The target is the head-tail connector protein from an unclassified member of the Caudoviricetes.

Target sequence: MTEPDFITIDQLRHQLNLAPDEGEDSMLALYCSAAEKSVRNHINREIYADGAEIPEEDITGMHICDDLIIGMLMTASSFWQTRELNSVGIEVYKVPQLVDLTIGIYRERVL

Starting binder sequence: SKEMQKFLRFAVLRNLIAEFKKKLQKLVDKGASLEKLKSFRDKFKKAIKEYPGDEDEDIRKLKKEILEEADRLFEEAKASQ

Backbone model:
Amino acid sequence: MTEPDFITIDQLRHQLNLAPDEGEDSMLALYCSAAEKSVRNHINREIYADGAEIPEEDITGMHICDDLIIGMLMTASSFWQTRELNSVGIEVYKVPQLVDLTIGIYRERVL
Amino acid sequence: SKEMQKFLRFAVLRNLIAEFKKKLQKLVDKGASLEKLKSFRDKFKKAIKEYPGDEDEDIRKLKKEILEEADRLFEEAKASQ
């Protein structure tokens, strides 16, 4: 079974408030892998493991970072919740606040 | 969702300039020519300009800051030669 590259089943369990033995490992791993693929497809660039060398010709290659991990976990959580859904879906994360925080951090780092 | 899309676009753009700084320093350390440093900066700026999201004012503002920072970092690298 192919394991996800960057996020873990334990991280997803924590995100979903699942007990340690709740949820089948193989299905949680599938959601993690699907979420990583979805994020890769969305950003359409290579994501490198921390410490891996990015080829010089890959101008826009980037290393995995906390922001992408959060995005991957949010995506995996959405897949899990959508699978369970026979009611009105609710997206329960606060993306505008995350964007505002990201802008603030960027300004400190650039300046 | 559109909120997640904006979050991911910010994450990519913010980390691209951080990676640019590291990659530029590696080129300086290897003794890359001024022309290679300029070409690298120009290719990076082109990639930032082509990155999607210009319909959003916050993305446009972030791109402008990134382009200005790329130029500042290039001038610092040039001066270190």
């Amino acid at each position: 079974m192919t394991e996800p590259d960057f996020i873990t089943i334990d991280q997803l369990r924590h995100q979903l408030n699942l007990a340690p033995d709740e949820g089948e490992d193989s299905m949680l791993a599938l959601y993690c892998s699907a979420a990583e693929k979805s994020v890769r497809n969305h950003i359409n660039r290579e994501i490198y493991a921390d410490g891996a060398e990015i080829p010089e010709e890959d101008i826009t290659g980037m290393h995995i970072c906390d922001d992408l991990i959060i995005g991957m976990l949010m995506t995996a959580s959405s897949f899990w919740q959508t699978r369970e859904l026979n009611s009105v879906g609710i997206e329960v994360y606060k993306v505008p606040q995350l964007v505002d925080l990201t802008i603030g951090i960027y300004r400190e780092r650039v300046l | 969702s559109k909120e997640m899309q904006k979050f991911l676009r910010f994450a990519v753009l913010r980390n691209l300039i951080a990676e640019f700084k590291k990659k530029l320093q590696k080129l300086v350390d290897k003794g890359a020519s001024l022309e290679k440093l300029k070409s690298f900066r120009d290719k990076f700026k082109k990639a930032i300009k082509e990155y999607p999201g210009d319909e959003d004012e916050d993305i446009r503002k972030l791109k402008k800051e990134i382009l200005e920072e790329a130029d500042r970092l290039f001038e610092e690298a040039k001066a270190s030669q």

All structures and binding effects described here are computed, not measured.

Round 1 makes two changes in the binder's first helix, L8N and N15Y. Leu8 rests against target His42, and Asn15 against target Met62 and Cys65. Here is the call for the pair: predicted binding is sharply down. The variant cannot be placed reliably on the target, so its contacts are unknown. Lost hydrophobic packing at position 8 or crowding by the tyrosine could each be responsible.

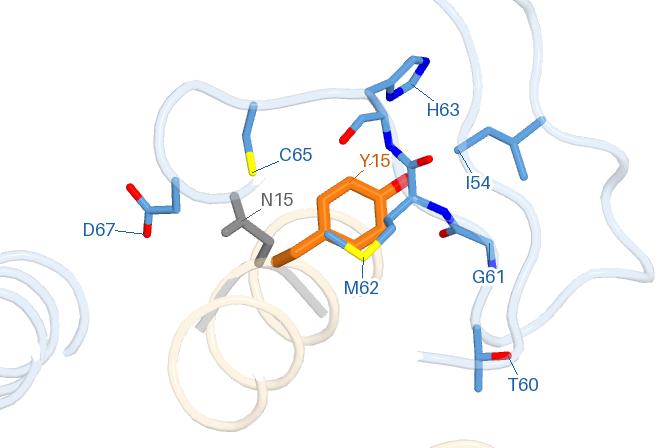
N15Y is overlaid on the earlier pose near target Met62, His63 and Cys65, with the old side chain gray, the new one orange and target residues blue. Throughout, dashed lines are the polar contacts of just the one model drawn; the text counts only contacts that most of the models share.

Round 2 returns to the start and combines N15M, at the contact with target Met62 and Cys65, with R72V, at a third-helix position with no steady partner. Let's talk about this pair. It is predicted to hurt binding badly. No dependable pose emerges. Methionine may be too long for position 15, though valine, a poor helix former, could also contribute.

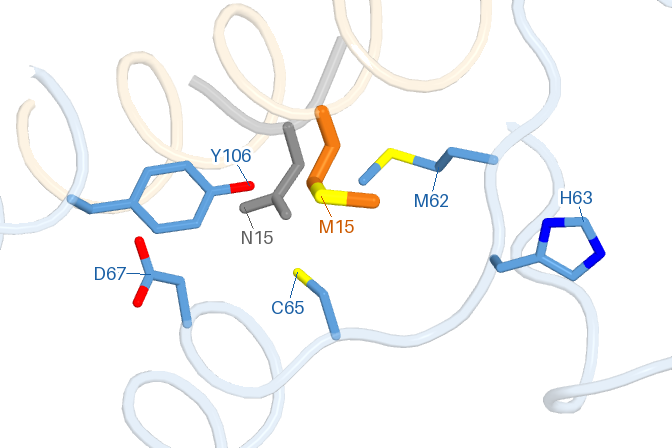
N15M is shown beside target Met62, Cys65 and Asp67.

Round 3 tries L8M alone, replacing the leucine that lies against target His42. In silico, L8M should lower affinity for the target. Its placement is uncertain, so contacts cannot explain why one hydrophobic side chain does worse than another here.

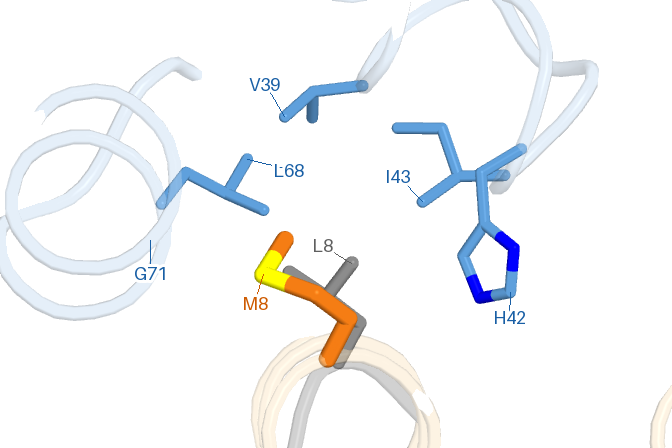
L8M is shown among target Val39, His42 and Leu68.

Round 4 makes K6I and E19T in the first helix. Lys6 has no steady partner, while Glu19 touches target Met62 and His63 and hydrogen-bonds to the histidine's side chain and backbone. Swapped into the best design so far, these changes impair predicted binding. No clear pose results. Threonine may be too short to keep those hydrogen bonds, but its effect cannot be separated from that of K6I.

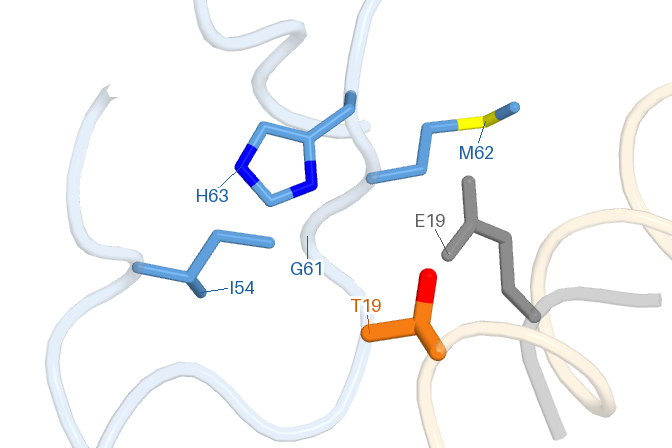
E19T is shown near target Ile54, Met62 and His63.

Round 5 tests F7R, removing a first-helix ring that lies across target Asp67, Ile70 and Gly71. Here is the call for F7R: predicted binding is far down, and the starting design stays. There is no trustworthy pose to inspect, but a charged side chain plausibly fails to replace the ring's nonpolar packing.

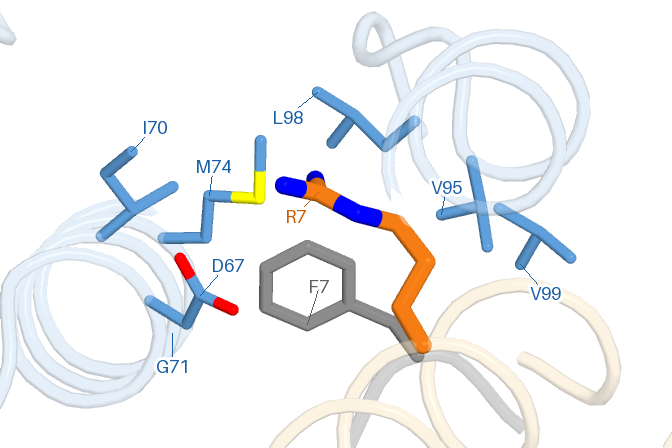
F7R is overlaid on the earlier pose near target Asp67, Ile70 and Gly71.

Round 6 pairs F7R with L16N, replacing both that ring and a first-helix leucine that touches target Thr60. Let's talk about this combination. It is predicted to help binding, and both changes are carried forward.

Binder Asn16 still touches target Thr60 and adds hydrogen bonds to its backbone and to target Arg45, while binder Arg7 only grazes target Asp67 and Ile70. The pose shifts, bringing binder Met4, Leu8 and Glu19 against target Gly71, Leu68 and Ile54, respectively. Binder Asn15 leaves target Cys65, and Glu19 loses its contacts with target Met62 and the His63 backbone. Only L16N separates this variant from the previous one, so its hydrogen bonds probably anchor the new pose. Whether Arg7 helps or is merely tolerated remains open.

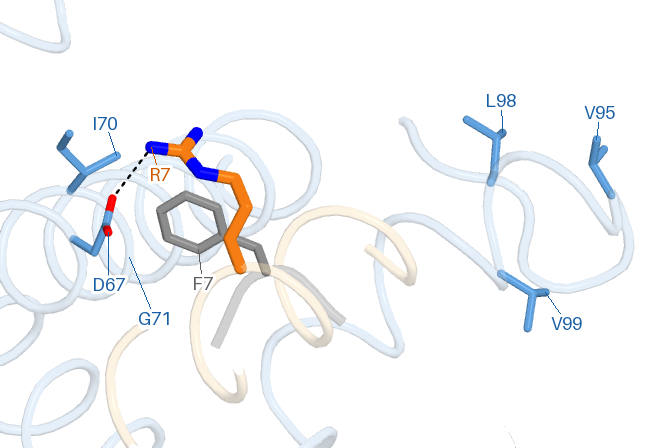
F7R is shown beside target Asp67, Ile70 and Gly71.

Round 7 makes S80A near the end of the third helix, where the serine has no steady target contact. In silico, S80A should leave affinity about the same, and it is not kept. Alanine finds no partner either, presumably because it sits too far from the interface.

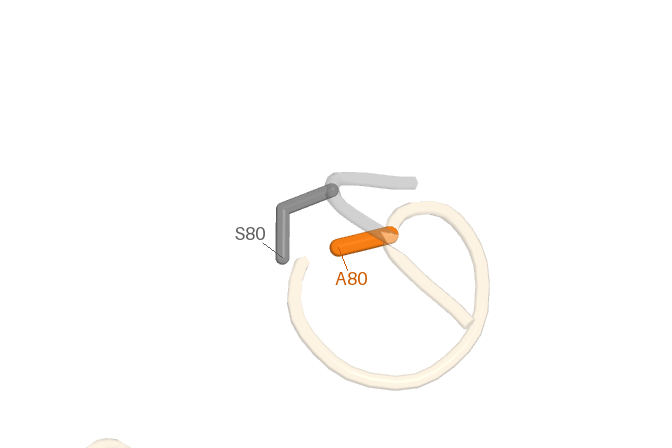
S80A is shown with no target residue near enough to draw.

Round 8 revisits L8M, with Leu8 now touching both His42 and Leu68 of the target. Swapped into the best design so far, the change boosts predicted binding and is kept. Binder Met8 lies against target Val39 and Leu68. Its flexible, unbranched chain may reach this hydrophobic patch better in the shifted pose. Compare round 3: the same change can have opposite effects in different backgrounds.

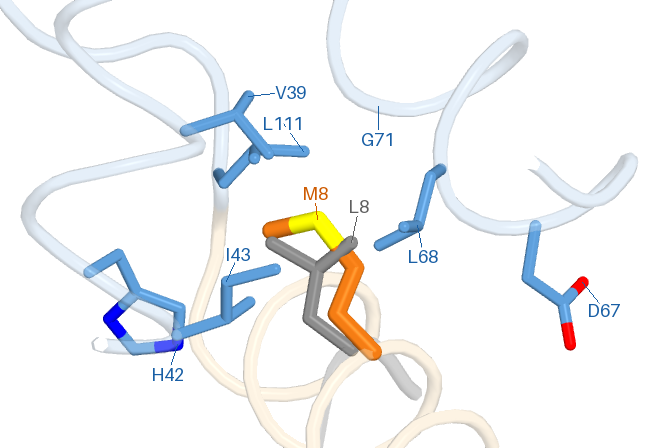
L8M is shown among target Val39, His42, Ile43 and Leu68.

Round 9 combines S1V, at the binder's free tip, with E19L, where the glutamate rests on target Ile54. Here is the call for these two: predicted binding is steeply down. Val1 makes no steady contact, and Leu19 only brushes target Ile54, Gly61 and Met62. Binder Gln5 and Met8 gain contacts around target His42, but binder Lys23 loses target Ile54, and binder Lys43 and Phe44 lose target Ile59. A looser hold on this target loop may explain the drop.

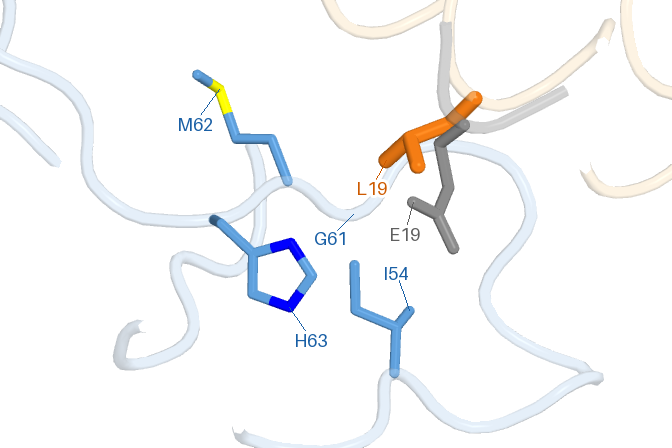
E19L is shown beside target Ile54, Gly61 and Met62.

Round 10 makes Q5L and N15S in the first helix, where Gln5 touches target His42 and Asn15 touches target Met62. Let's talk about these changes. Together they help modelled binding, and both are carried forward. Each new residue keeps the old one's partner, while binder Ala11 eases away from target Asp67. Leucine may offer the histidine ring a better nonpolar surface, and serine may fit a tight spot more easily, but neither can be credited alone.

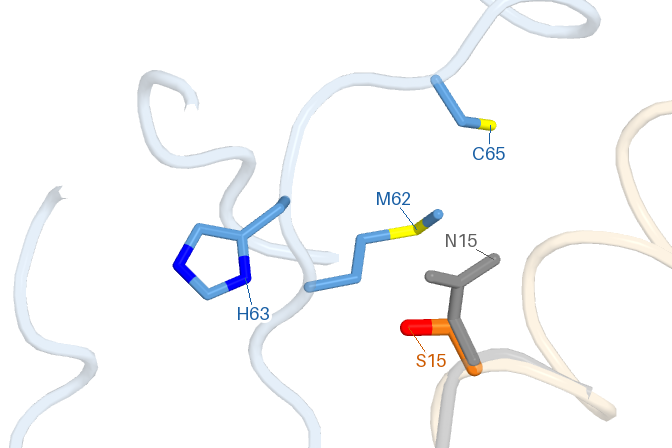
N15S is shown next to target Met62, His63 and Cys65.

Round 11 tries K2E and N16L, also in the first helix. Lys2 has no steady partner, whereas Asn16 hydrogen-bonds to target Arg45 and the Thr60 backbone. In silico, the pair should greatly lower affinity. No reliable pose is found. Leucine's side chain cannot make those bonds, which fits the lesson of round 6, although K2E may play a part.

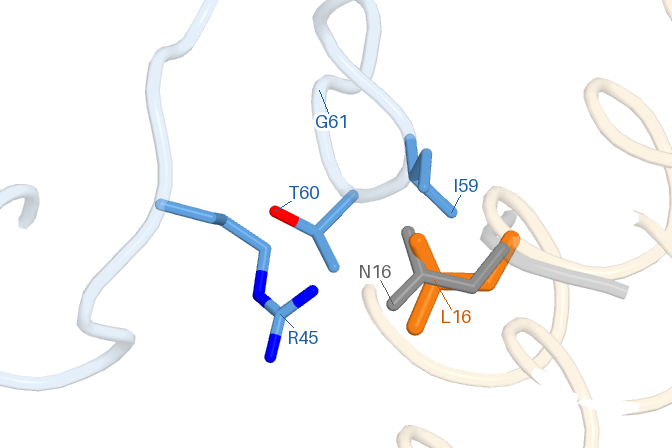
N16L is shown near target Arg45 and Thr60.

Round 12 makes E3K and M8N in the same helix. Glu3 has no lasting target contact, and Met8 sits against target Val39 and Leu68. Swapped into the best design so far, these changes severely impair predicted binding. The new contacts are uncertain, but a short, polar asparagine seems ill suited to that hydrophobic patch. The charge reversal at position 3 is not tested separately.

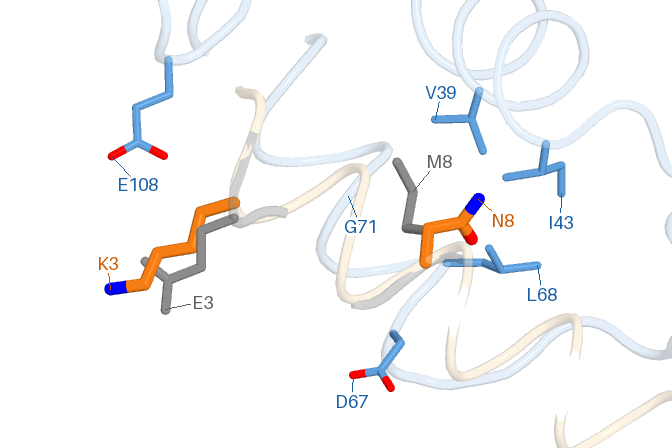
M8N and E3K are overlaid on the earlier pose with target Val39, Leu68 and Glu108.

Round 13 tests A11F, at a first-helix alanine that lightly touches target Met62, Cys65 and Asp67. Here is the call for A11F: predicted binding is far down. The variant has no well-defined pose, and the likeliest reason is that the ring does not fit. A light contact need not mean there is room to fill.

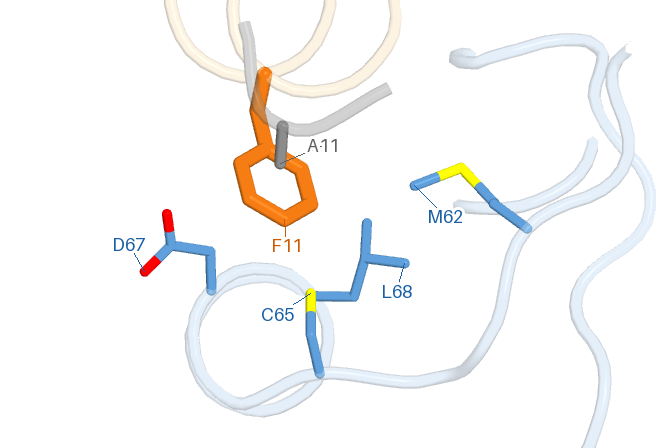
A11F is shown among target Met62, Cys65 and Asp67.

Round 14 combines K43M and Y51T. Binder Lys43, in the second helix, just reaches target Ile59. Binder Tyr51, in a loop, lies against target Ile43 and Arg45 and hydrogen-bonds to the Ile43 backbone. Let's talk about this pair. It is expected to hurt binding greatly. No pose can be trusted, but threonine probably lacks the reach and flat surface of tyrosine. A cost from K43M cannot be excluded.

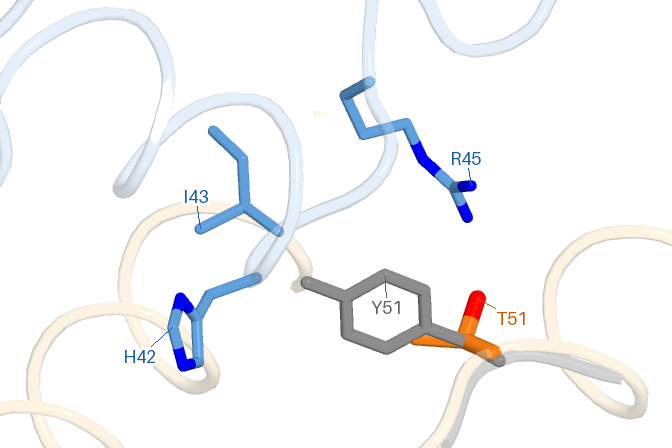
Y51T is overlaid on the earlier pose beside target His42, Ile43 and Arg45.

Round 15 makes V12M, at a first-helix valine nestled among target Ile43, Arg45 and Met62. In silico, V12M should lower affinity sharply. The binder no longer settles into a clear position. Both side chains are hydrophobic, so the problem is probably size or shape.

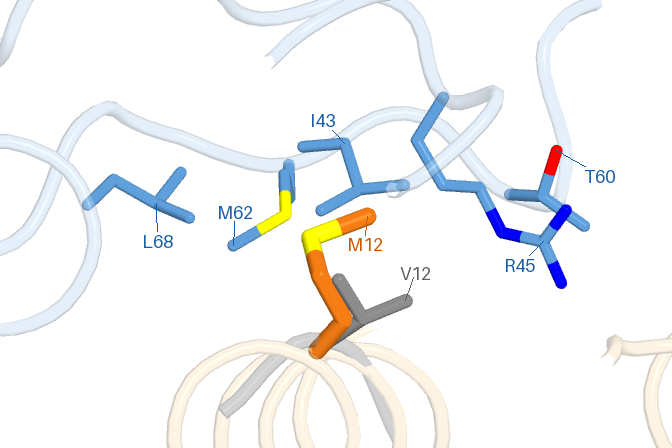
V12M is overlaid on the earlier pose among target Ile43, Arg45 and Met62.

Round 16 tries E3G, at the first-helix glutamate with no steady partner. Swapped into the best design so far, it leaves predicted binding essentially unaltered and is not kept. Glycine makes no steady contact either, and its tendency to loosen helices may matter little so near the chain's start.

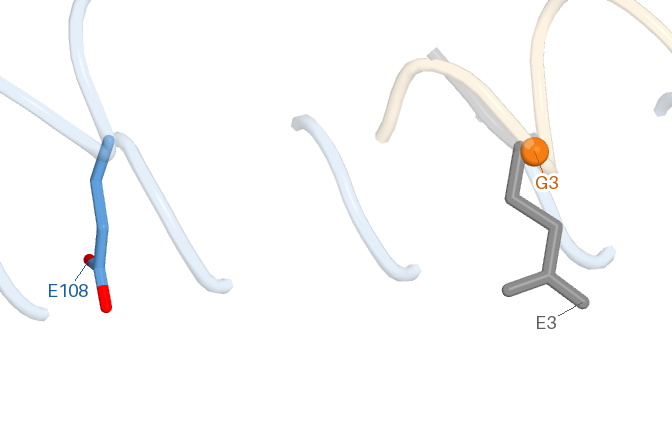
E3G is shown with target Glu108.

The best design overall comes from round 10. It carries Q5L, F7R, L8M, N15S and L16N, and is predicted to bind far better than the start, with a confidently modelled interface.

Final binder sequence: SKEMLKRMRFAVLRSNIAEFKKKLQKLVDKGASLEKLKSFRDKFKKAIKEYPGDEDEDIRKLKKEILEEADRLFEEAKASQ

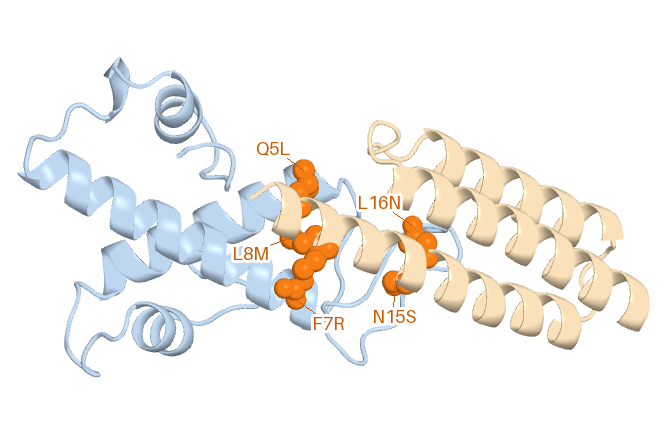
The whole final complex shows the target in pale blue and the binder in pale orange, with side chains that differ from the start as orange spheres.

The predictions favor a binder whose first helix brings hydrophobic side chains to the target's helices. Binder Met4 covers target Asp67, Ile70, Gly71 and Met74, binder Leu5 meets target His42, and binder Met8 reaches target Val39 and Leu68. Beside them, binder Arg7 forms a salt bridge with target Asp67 in the final model. Arg7 and Met8 are favored only in designs that also carry Asn16.

Toward the target's loops, the predictions favor compact or polar binder residues: valine at 12, small side chains at 11 and 15, and especially asparagine at 16, which hydrogen-bonds to target Arg45 and the Thr60 backbone. Binder Glu19 rests on target Ile54, and binder Lys23 bonds to the backbone of target Pro55 and Asp58. Two binder rings complete the interface, Phe40 against target Ile59 and Tyr51 against target Ile43 and Arg45.

The clearest things to avoid are added bulk at binder positions 11 and 12, and Arg7 without Asn16. On the weaker evidence of paired changes, the predictions also disfavor asparagine at 8, large side chains at 15, and giving up Glu19 or Tyr51.